User: How does this starting nanobody sit on its target, an acylphosphatase from the PVC group?

Target: MNLTRQQVRVRYTGDVQGVGFRYTVRKLATPLGVTGGVENLLDGSVQMVAEATPDTLRLLLTQIHASRLGAHIADEQIAWGPAQGLAGFYYR

Starting design: EVQLVESGGGLVQPGGSLRLSCAASGFSSIEHLIIGWVRRAPGKGEELVARIVPFISETSYADSVKGRFTISADISKNTAYLQMNSLRVEDTAVYYCARLYYDDGSGSFKAAYWGQGTLVTVSS

The two are predicted to dock like this:
Amino acid sequence: MNLTRQQVRVRYTGDVQGVGFRYTVRKLATPLGVTGGVENLLDGSVQMVAEATPDTLRLLLTQIHASRLGAHIADEQIAWGPAQGLAGFYYR
Amino acid sequence: EVQLVESGGGLVQPGGSLRLSCAASGFSSIEHLIIGWVRRAPGKGEELVARIVPFISETSYADSVKGRFTISADISKNTAYLQMNSLRVEDTAVYYCARLYYDDGSGSFKAAYWGQGTLVTVSS
């Protein structure tokens, strides 16, 4: 069991802006105690940066695909790294 | 461009076995996806025959294939599999690997994407 917080940075492409992506991710992330944020990028993609234990992050990633957002995601690229101590779950 | 590529279909006799493969691309890992196999026979609708959530090793099967088909995933190869044993003529169909989501409105899993399909023909 890995209790150390890590960071995942995820880039979602597809029909992902204007579909409630950021709202839905925050709604899923907050109860899990995930910190970080999600933002629309200028190229039409959505980027999430999330911090929690690895198992919690994998659960969040699964829940995003299990939600209605799953129908909108065409591609997903994930980068794992060390936690940076992000607080709250912000979107912009 | 291509999310899922199926392979392994072919002609097999009743009682035989086949193993279908579904190689993923466009995603760093299938570990947190919901992957399923959907089949379509001539003149029939689509049937979700098997589903897996690799992260938690959760599987589900249609009643028509329980005990005969096994879905699995190899995270390191980014590939899901459908082992089909004790094949019957009624299993003849095009089999699609699909990435699924749960639709709260209908209470069922639906495909967000499925590939080009692989033909399985069970015939003497």

Expert: The complexes are computer models, so every structure and binding outcome here is predicted, not measured. Numbering is sequential along each chain.

The binder covers a helical face and a neighboring strand. In CDR1, Gly26, Ser28 and His32 hydrogen-bond to target Glu76, Glu31 pairs with target Arg58, and Leu33 and Ile34 rest against target His65 and Ala66. CDR2's Phe55 lies against the helix, while CDR3 reaches target Ala66, Gly70, Ala71 and Ile73.

User: The first round mutates binder Ser28 to Asn, Glu31 to Phe and Tyr113 to Arg. Is binding worse than at the start?

Expert: Yes, it is predicted to be far worse. Ser28 originally bonds to the target strand, Glu31 forms a salt bridge with target Arg58, and Tyr113 has no regular partner. The variant cannot be placed reliably. Losing the charge pair is plausibly costly, but no mutation is isolated.

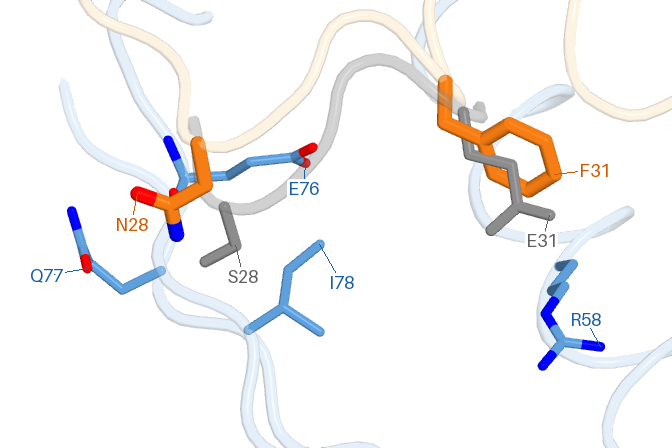
Ser28 to Asn and Glu31 to Phe, with old side chains gray, new ones orange, and target Arg58, Glu76, Gln77 and Ile78 blue. Here and below, any dashes link polar atoms that lie close in one sampled model; some don't hold up in repeat predictions, and the text doesn't count them.

User: Briefly, what is the binding consequence of Arg99 to Asn?

Expert: A steep predicted decline. Arg99 hydrogen-bonds to the target backbone at Gly70 and Ile73. Asparagine is probably too short to reach, and no convincing complex emerges.

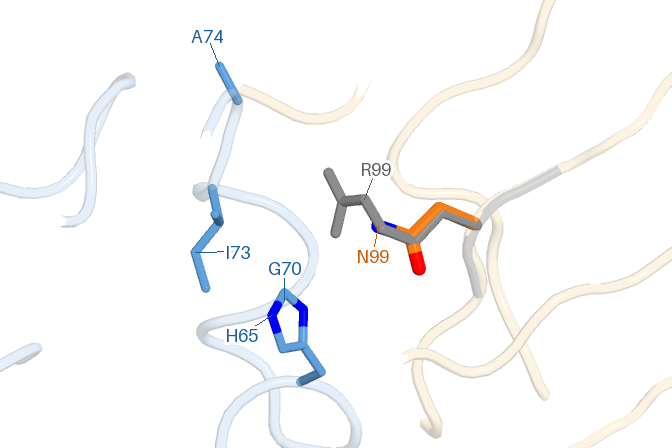
Arg99 to Asn, overlaid on the earlier pose, near target Gly70 and Ile73.

User: Gly26 to Ala, Phe27 to His and Phe55 to Lys: gain, loss or wash?

Expert: A large predicted loss. Gly26 bonds to the target strand, Phe27 contacts target His65, Ile73 and Glu76, and Phe55 covers target Asp55, Arg58 and Leu59. The variant's placement is uncertain. Making both phenylalanines polar may sacrifice packing, though individual effects are unresolved.

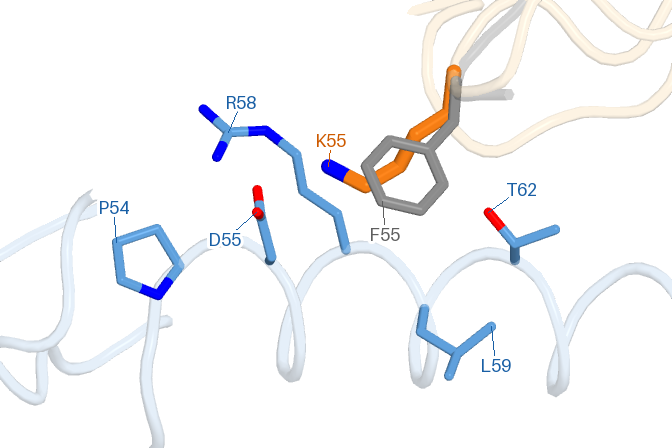
Phe55 to Lys, overlaid on the earlier pose, near target Asp55, Arg58 and Leu59.

User: Does binding rise after Ser28 to Asn, Pro54 to Leu and Tyr113 to Arg?

Expert: Yes, predicted binding rises, making this the incumbent, the design that later rounds build on. Asn28 keeps hydrogen bonds to target Gln77 and Ile78 but loses the one to Glu76. Arg113 gains one to target Ala71's backbone, while position 54 still has no lasting contact. Two of these mutations also appear in round one, which casts suspicion on Glu31 to Phe there.

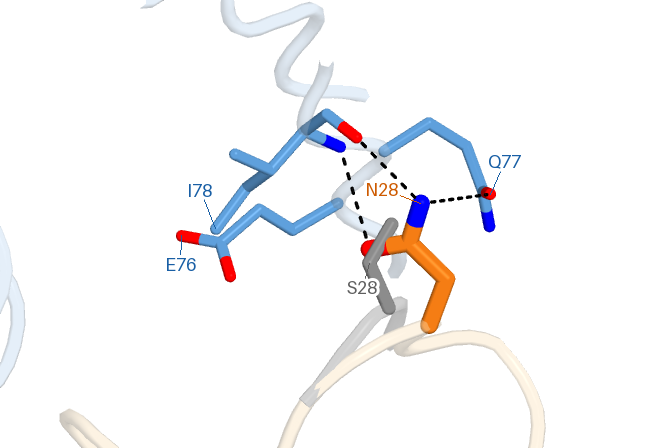
Ser28 to Asn beside target Glu76, Gln77 and Ile78.

User: What is the expected outcome of Phe109 to Trp relative to the incumbent?

Expert: Likely improved, and it is carried forward. Phe109 has no consistent partner, whereas tryptophan reaches target Ala66, presumably because its larger ring spans the gap. Binder Phe27, Ile34 and Phe55 also gain packing, while Gln3 loses its target contacts.

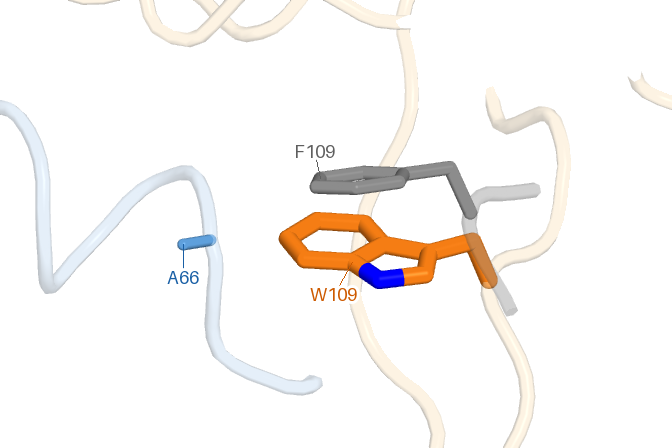
Phe109 to Trp beside target Ala66.

User: Do Glu31 to Gln and Asp103 to Trp damage the interface?

Expert: Yes, binding is expected to suffer badly. In the incumbent, these acids form salt bridges with target Arg58 and Arg68, respectively. Both replacements are neutral, and the variant finds no dependable position, suggesting that at least one charge pair matters.

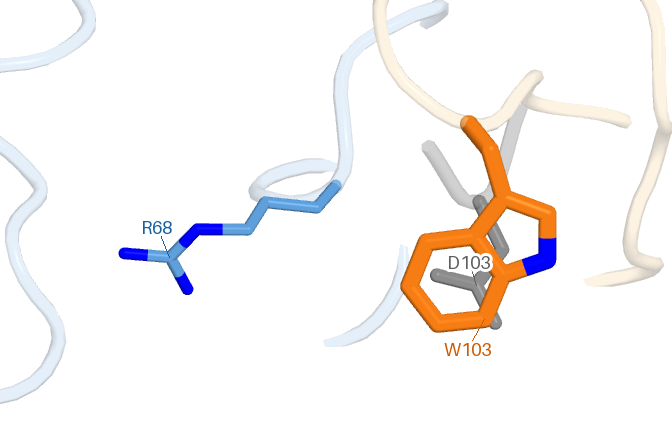
Asp103 to Trp beside target Arg68.

User: Is the Ile34 to Asp variant worse than the incumbent?

Expert: Yes, far worse in the prediction. Isoleucine sits against target His65 and Ala66, and with aspartate no clear binding arrangement remains. Burying a charge against alanine's methyl group is probably expensive.

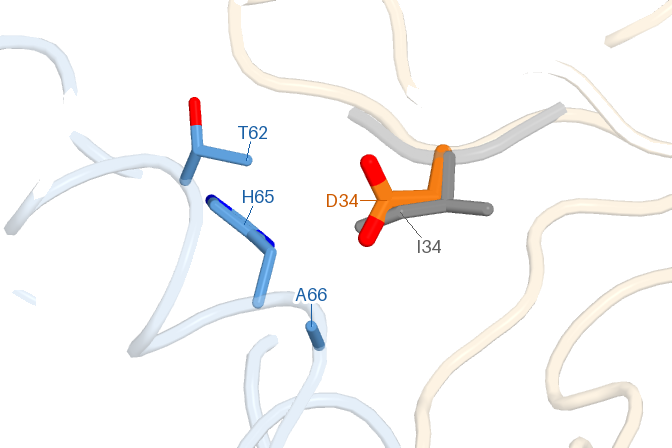
Ile34 to Asp, overlaid on the earlier pose, near target Thr62, His65 and Ala66.

User: Briefly, what is the consequence of Tyr102 to Lys?

Expert: Essentially none predicted, so the incumbent stays. Both residues bond backbone to backbone with target Ala66, which may explain the tolerance. Binder Asp103 loses its bridge to target Arg68, hinting that this pair is dispensable, although hydrogen bonds gained in CDR1 could compensate.

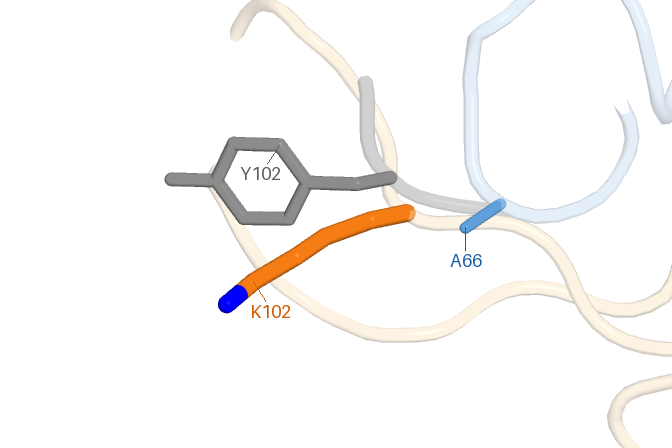
Tyr102 to Lys beside target Ala66.

User: Phe27 to Tyr with Ala111 to Pro: gain, loss or wash?

Expert: A predicted gain, and the new incumbent. Tyr27 stays against target Glu76 but leaves His65 and Asp75. Binder Val2 now meets target Asp75, and Asn28 and His32 gain hydrogen bonds to target Ile78 and Thr62. Position 111 has no stable contact either way. Proline might stiffen CDR3, but neither mutation can be credited alone.

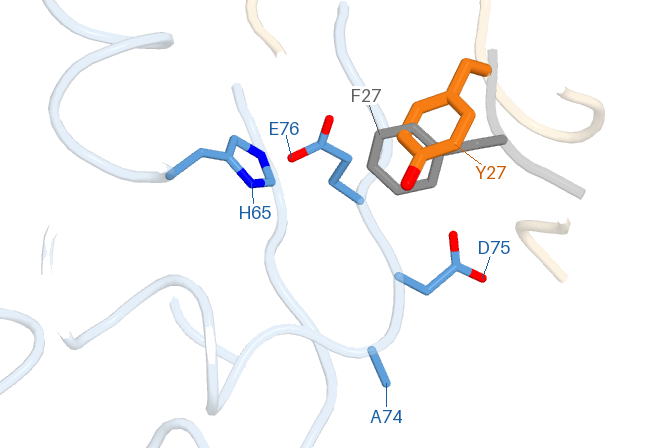
Phe27 to Tyr beside target His65, Asp75 and Glu76.

User: Does binding rise after Asn28 to Tyr?

Expert: No, predicted binding stays about flat, and Asn28 is kept. Tyrosine exchanges the hydrogen bond to target Ile78's backbone for packing against target Trp80, apparently an even trade.

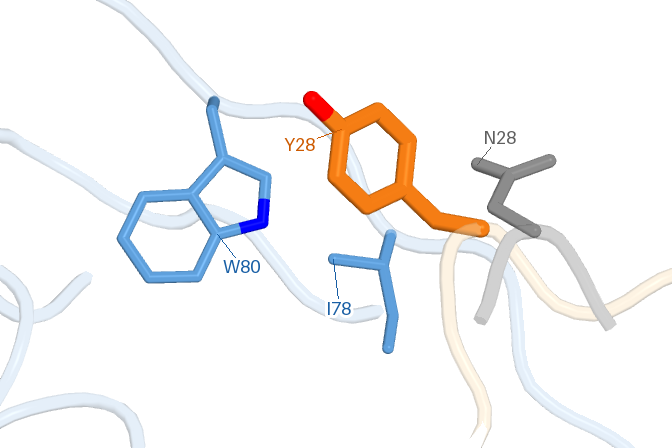
Asn28 to Tyr beside target Ile78 and Trp80.

User: What is expected from Asn28 to Ser, Ile34 to Val and Trp109 to Tyr?

Expert: Binding is predicted to be greatly impaired. Ser28 loses the bond to target Ile78, Val34 leaves target His65 and only grazes Ala66, and Tyr109 no longer holds that alanine. All three side chains shrink, so lost reach is a plausible shared cause.

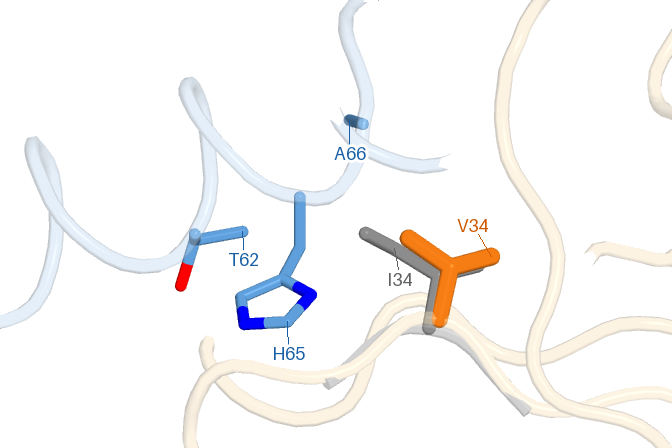
Ile34 to Val beside target Thr62, His65 and Ala66.

User: Would Asn28 to Pro with Arg99 to Tyr damage the interface?

Expert: Yes, modeled binding suffers severely. Asn28 bonds to target Ile78, and Arg99 to target His65 and Ile73, but the variant has no trustworthy placement. Proline cannot donate a hydrogen bond, and tyrosine lacks arginine's flexibility and charge, so either could contribute.

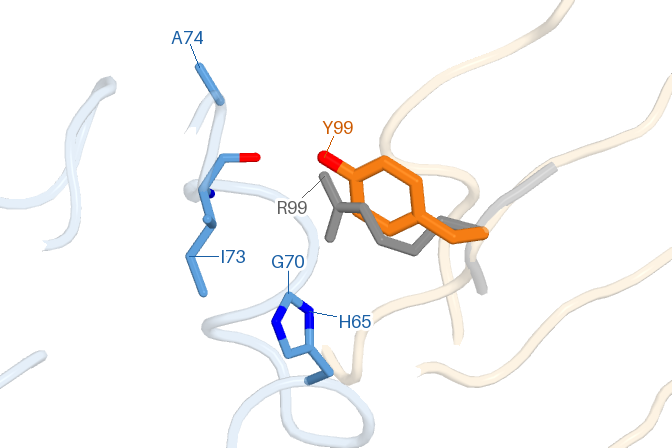
Arg99 to Tyr, overlaid on the earlier pose, near target His65 and Ile73.

User: Is His32 to Leu with Leu33 to Thr worse than the incumbent?

Expert: Yes, it is predicted to be much worse. Leu32 touches target Arg58 and Leu61 but loses histidine's hydrogen bonds to target Glu76 and Thr62. Thr33 still contacts target His65, while binder Asn28 and Arg99 each lose a hydrogen bond. Nonpolar packing seems a poor substitute for this network, though threonine may share the blame.

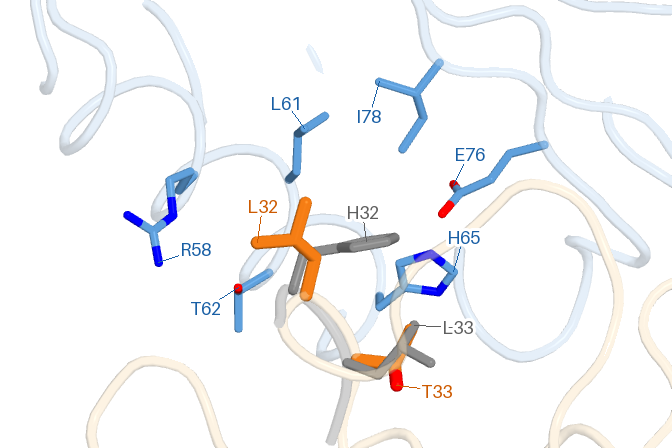
His32 to Leu and Leu33 to Thr beside target Arg58, Leu61, Thr62, His65 and Glu76.

User: Briefly, what is the consequence of Asn28 to Asp?

Expert: No real predicted change, so the incumbent stands. Aspartate cannot donate asparagine's side-chain hydrogen bond and merely brushes target Ile78, while binder Ile34 gains contact with target Thr62. That bond again appears optional.

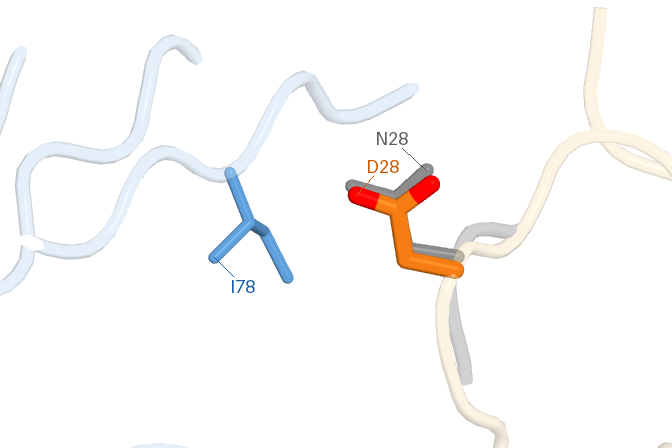
Asn28 to Asp beside target Ile78.

User: Phe55 to Met with Arg99 to Thr: gain, loss or wash?

Expert: A heavy predicted loss. Met55 keeps target Arg58 but trades Asp55 and Leu59 for Thr62. Thr99 loses hold of target His65 and Ile73. Given round two, removing arginine could be enough, leaving methionine's effect unknown.

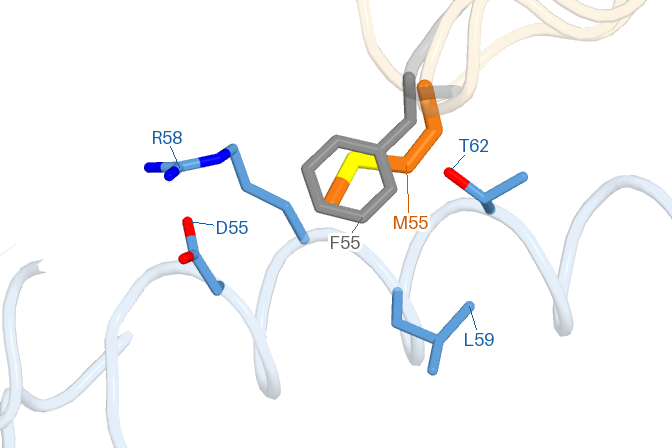
Phe55 to Met beside target Asp55, Arg58, Leu59 and Thr62.

User: Does binding rise after Tyr27 to Phe, Phe55 to Tyr and Lys110 to Leu?

Expert: No, predicted binding falls. Phe27 regains target His65, Tyr55 hydrogen-bonds to target Asp55, and position 110 remains without a steady partner. However, the Val2, Asn28 and His32 contacts gained in round nine disappear. Those losses may outweigh the new bonds, but the contacts single out no mutation.

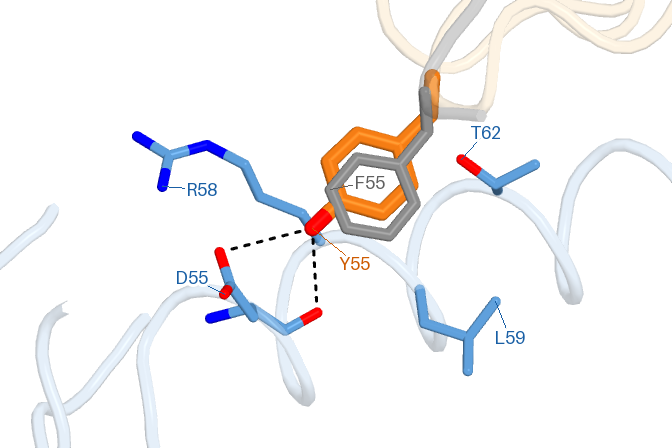
Phe55 to Tyr beside target Asp55, Arg58 and Leu59.

User: Which design is best overall?

Expert: The incumbent from round nine, which has a confidently modeled interface and is predicted to bind far better than the start. It carries Phe27 to Tyr, Ser28 to Asn, Pro54 to Leu, Phe109 to Trp, Ala111 to Pro and Tyr113 to Arg.

Final design: EVQLVESGGGLVQPGGSLRLSCAASGYNSIEHLIIGWVRRAPGKGEELVARIVLFISETSYADSVKGRFTISADISKNTAYLQMNSLRVEDTAVYYCARLYYDDGSGSWKPARWGQGTLVTVSS

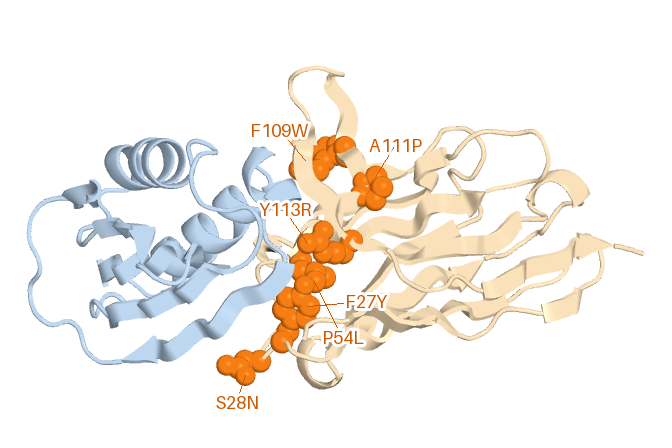
The final complex, with the target pale blue, the binder pale orange and side chains changed from the start as orange spheres.

User: What does this target want from a binder?

Expert: The predictions favor nonpolar bulk around target Ala66, supplied by binder Ile34 and Trp109, and a long hydrogen-bond donor, Arg99, reaching target His65 and the Ile73 backbone. Single mutations support all three.

Combined mutations suggest, less firmly, keeping acidic Glu31 opposite target Arg58, polar His32 and aromatic Tyr27 against target Glu76, and Phe55 on the helix. Binder position 28 tolerates tyrosine or aspartate, and position 102, which bonds through its backbone, accepts lysine.

The predictions argue against a negative charge at 34 or replacing Arg99 and, more tentatively, against neutralizing Glu31, making 32 nonpolar or shrinking the side chains that cover target Ala66.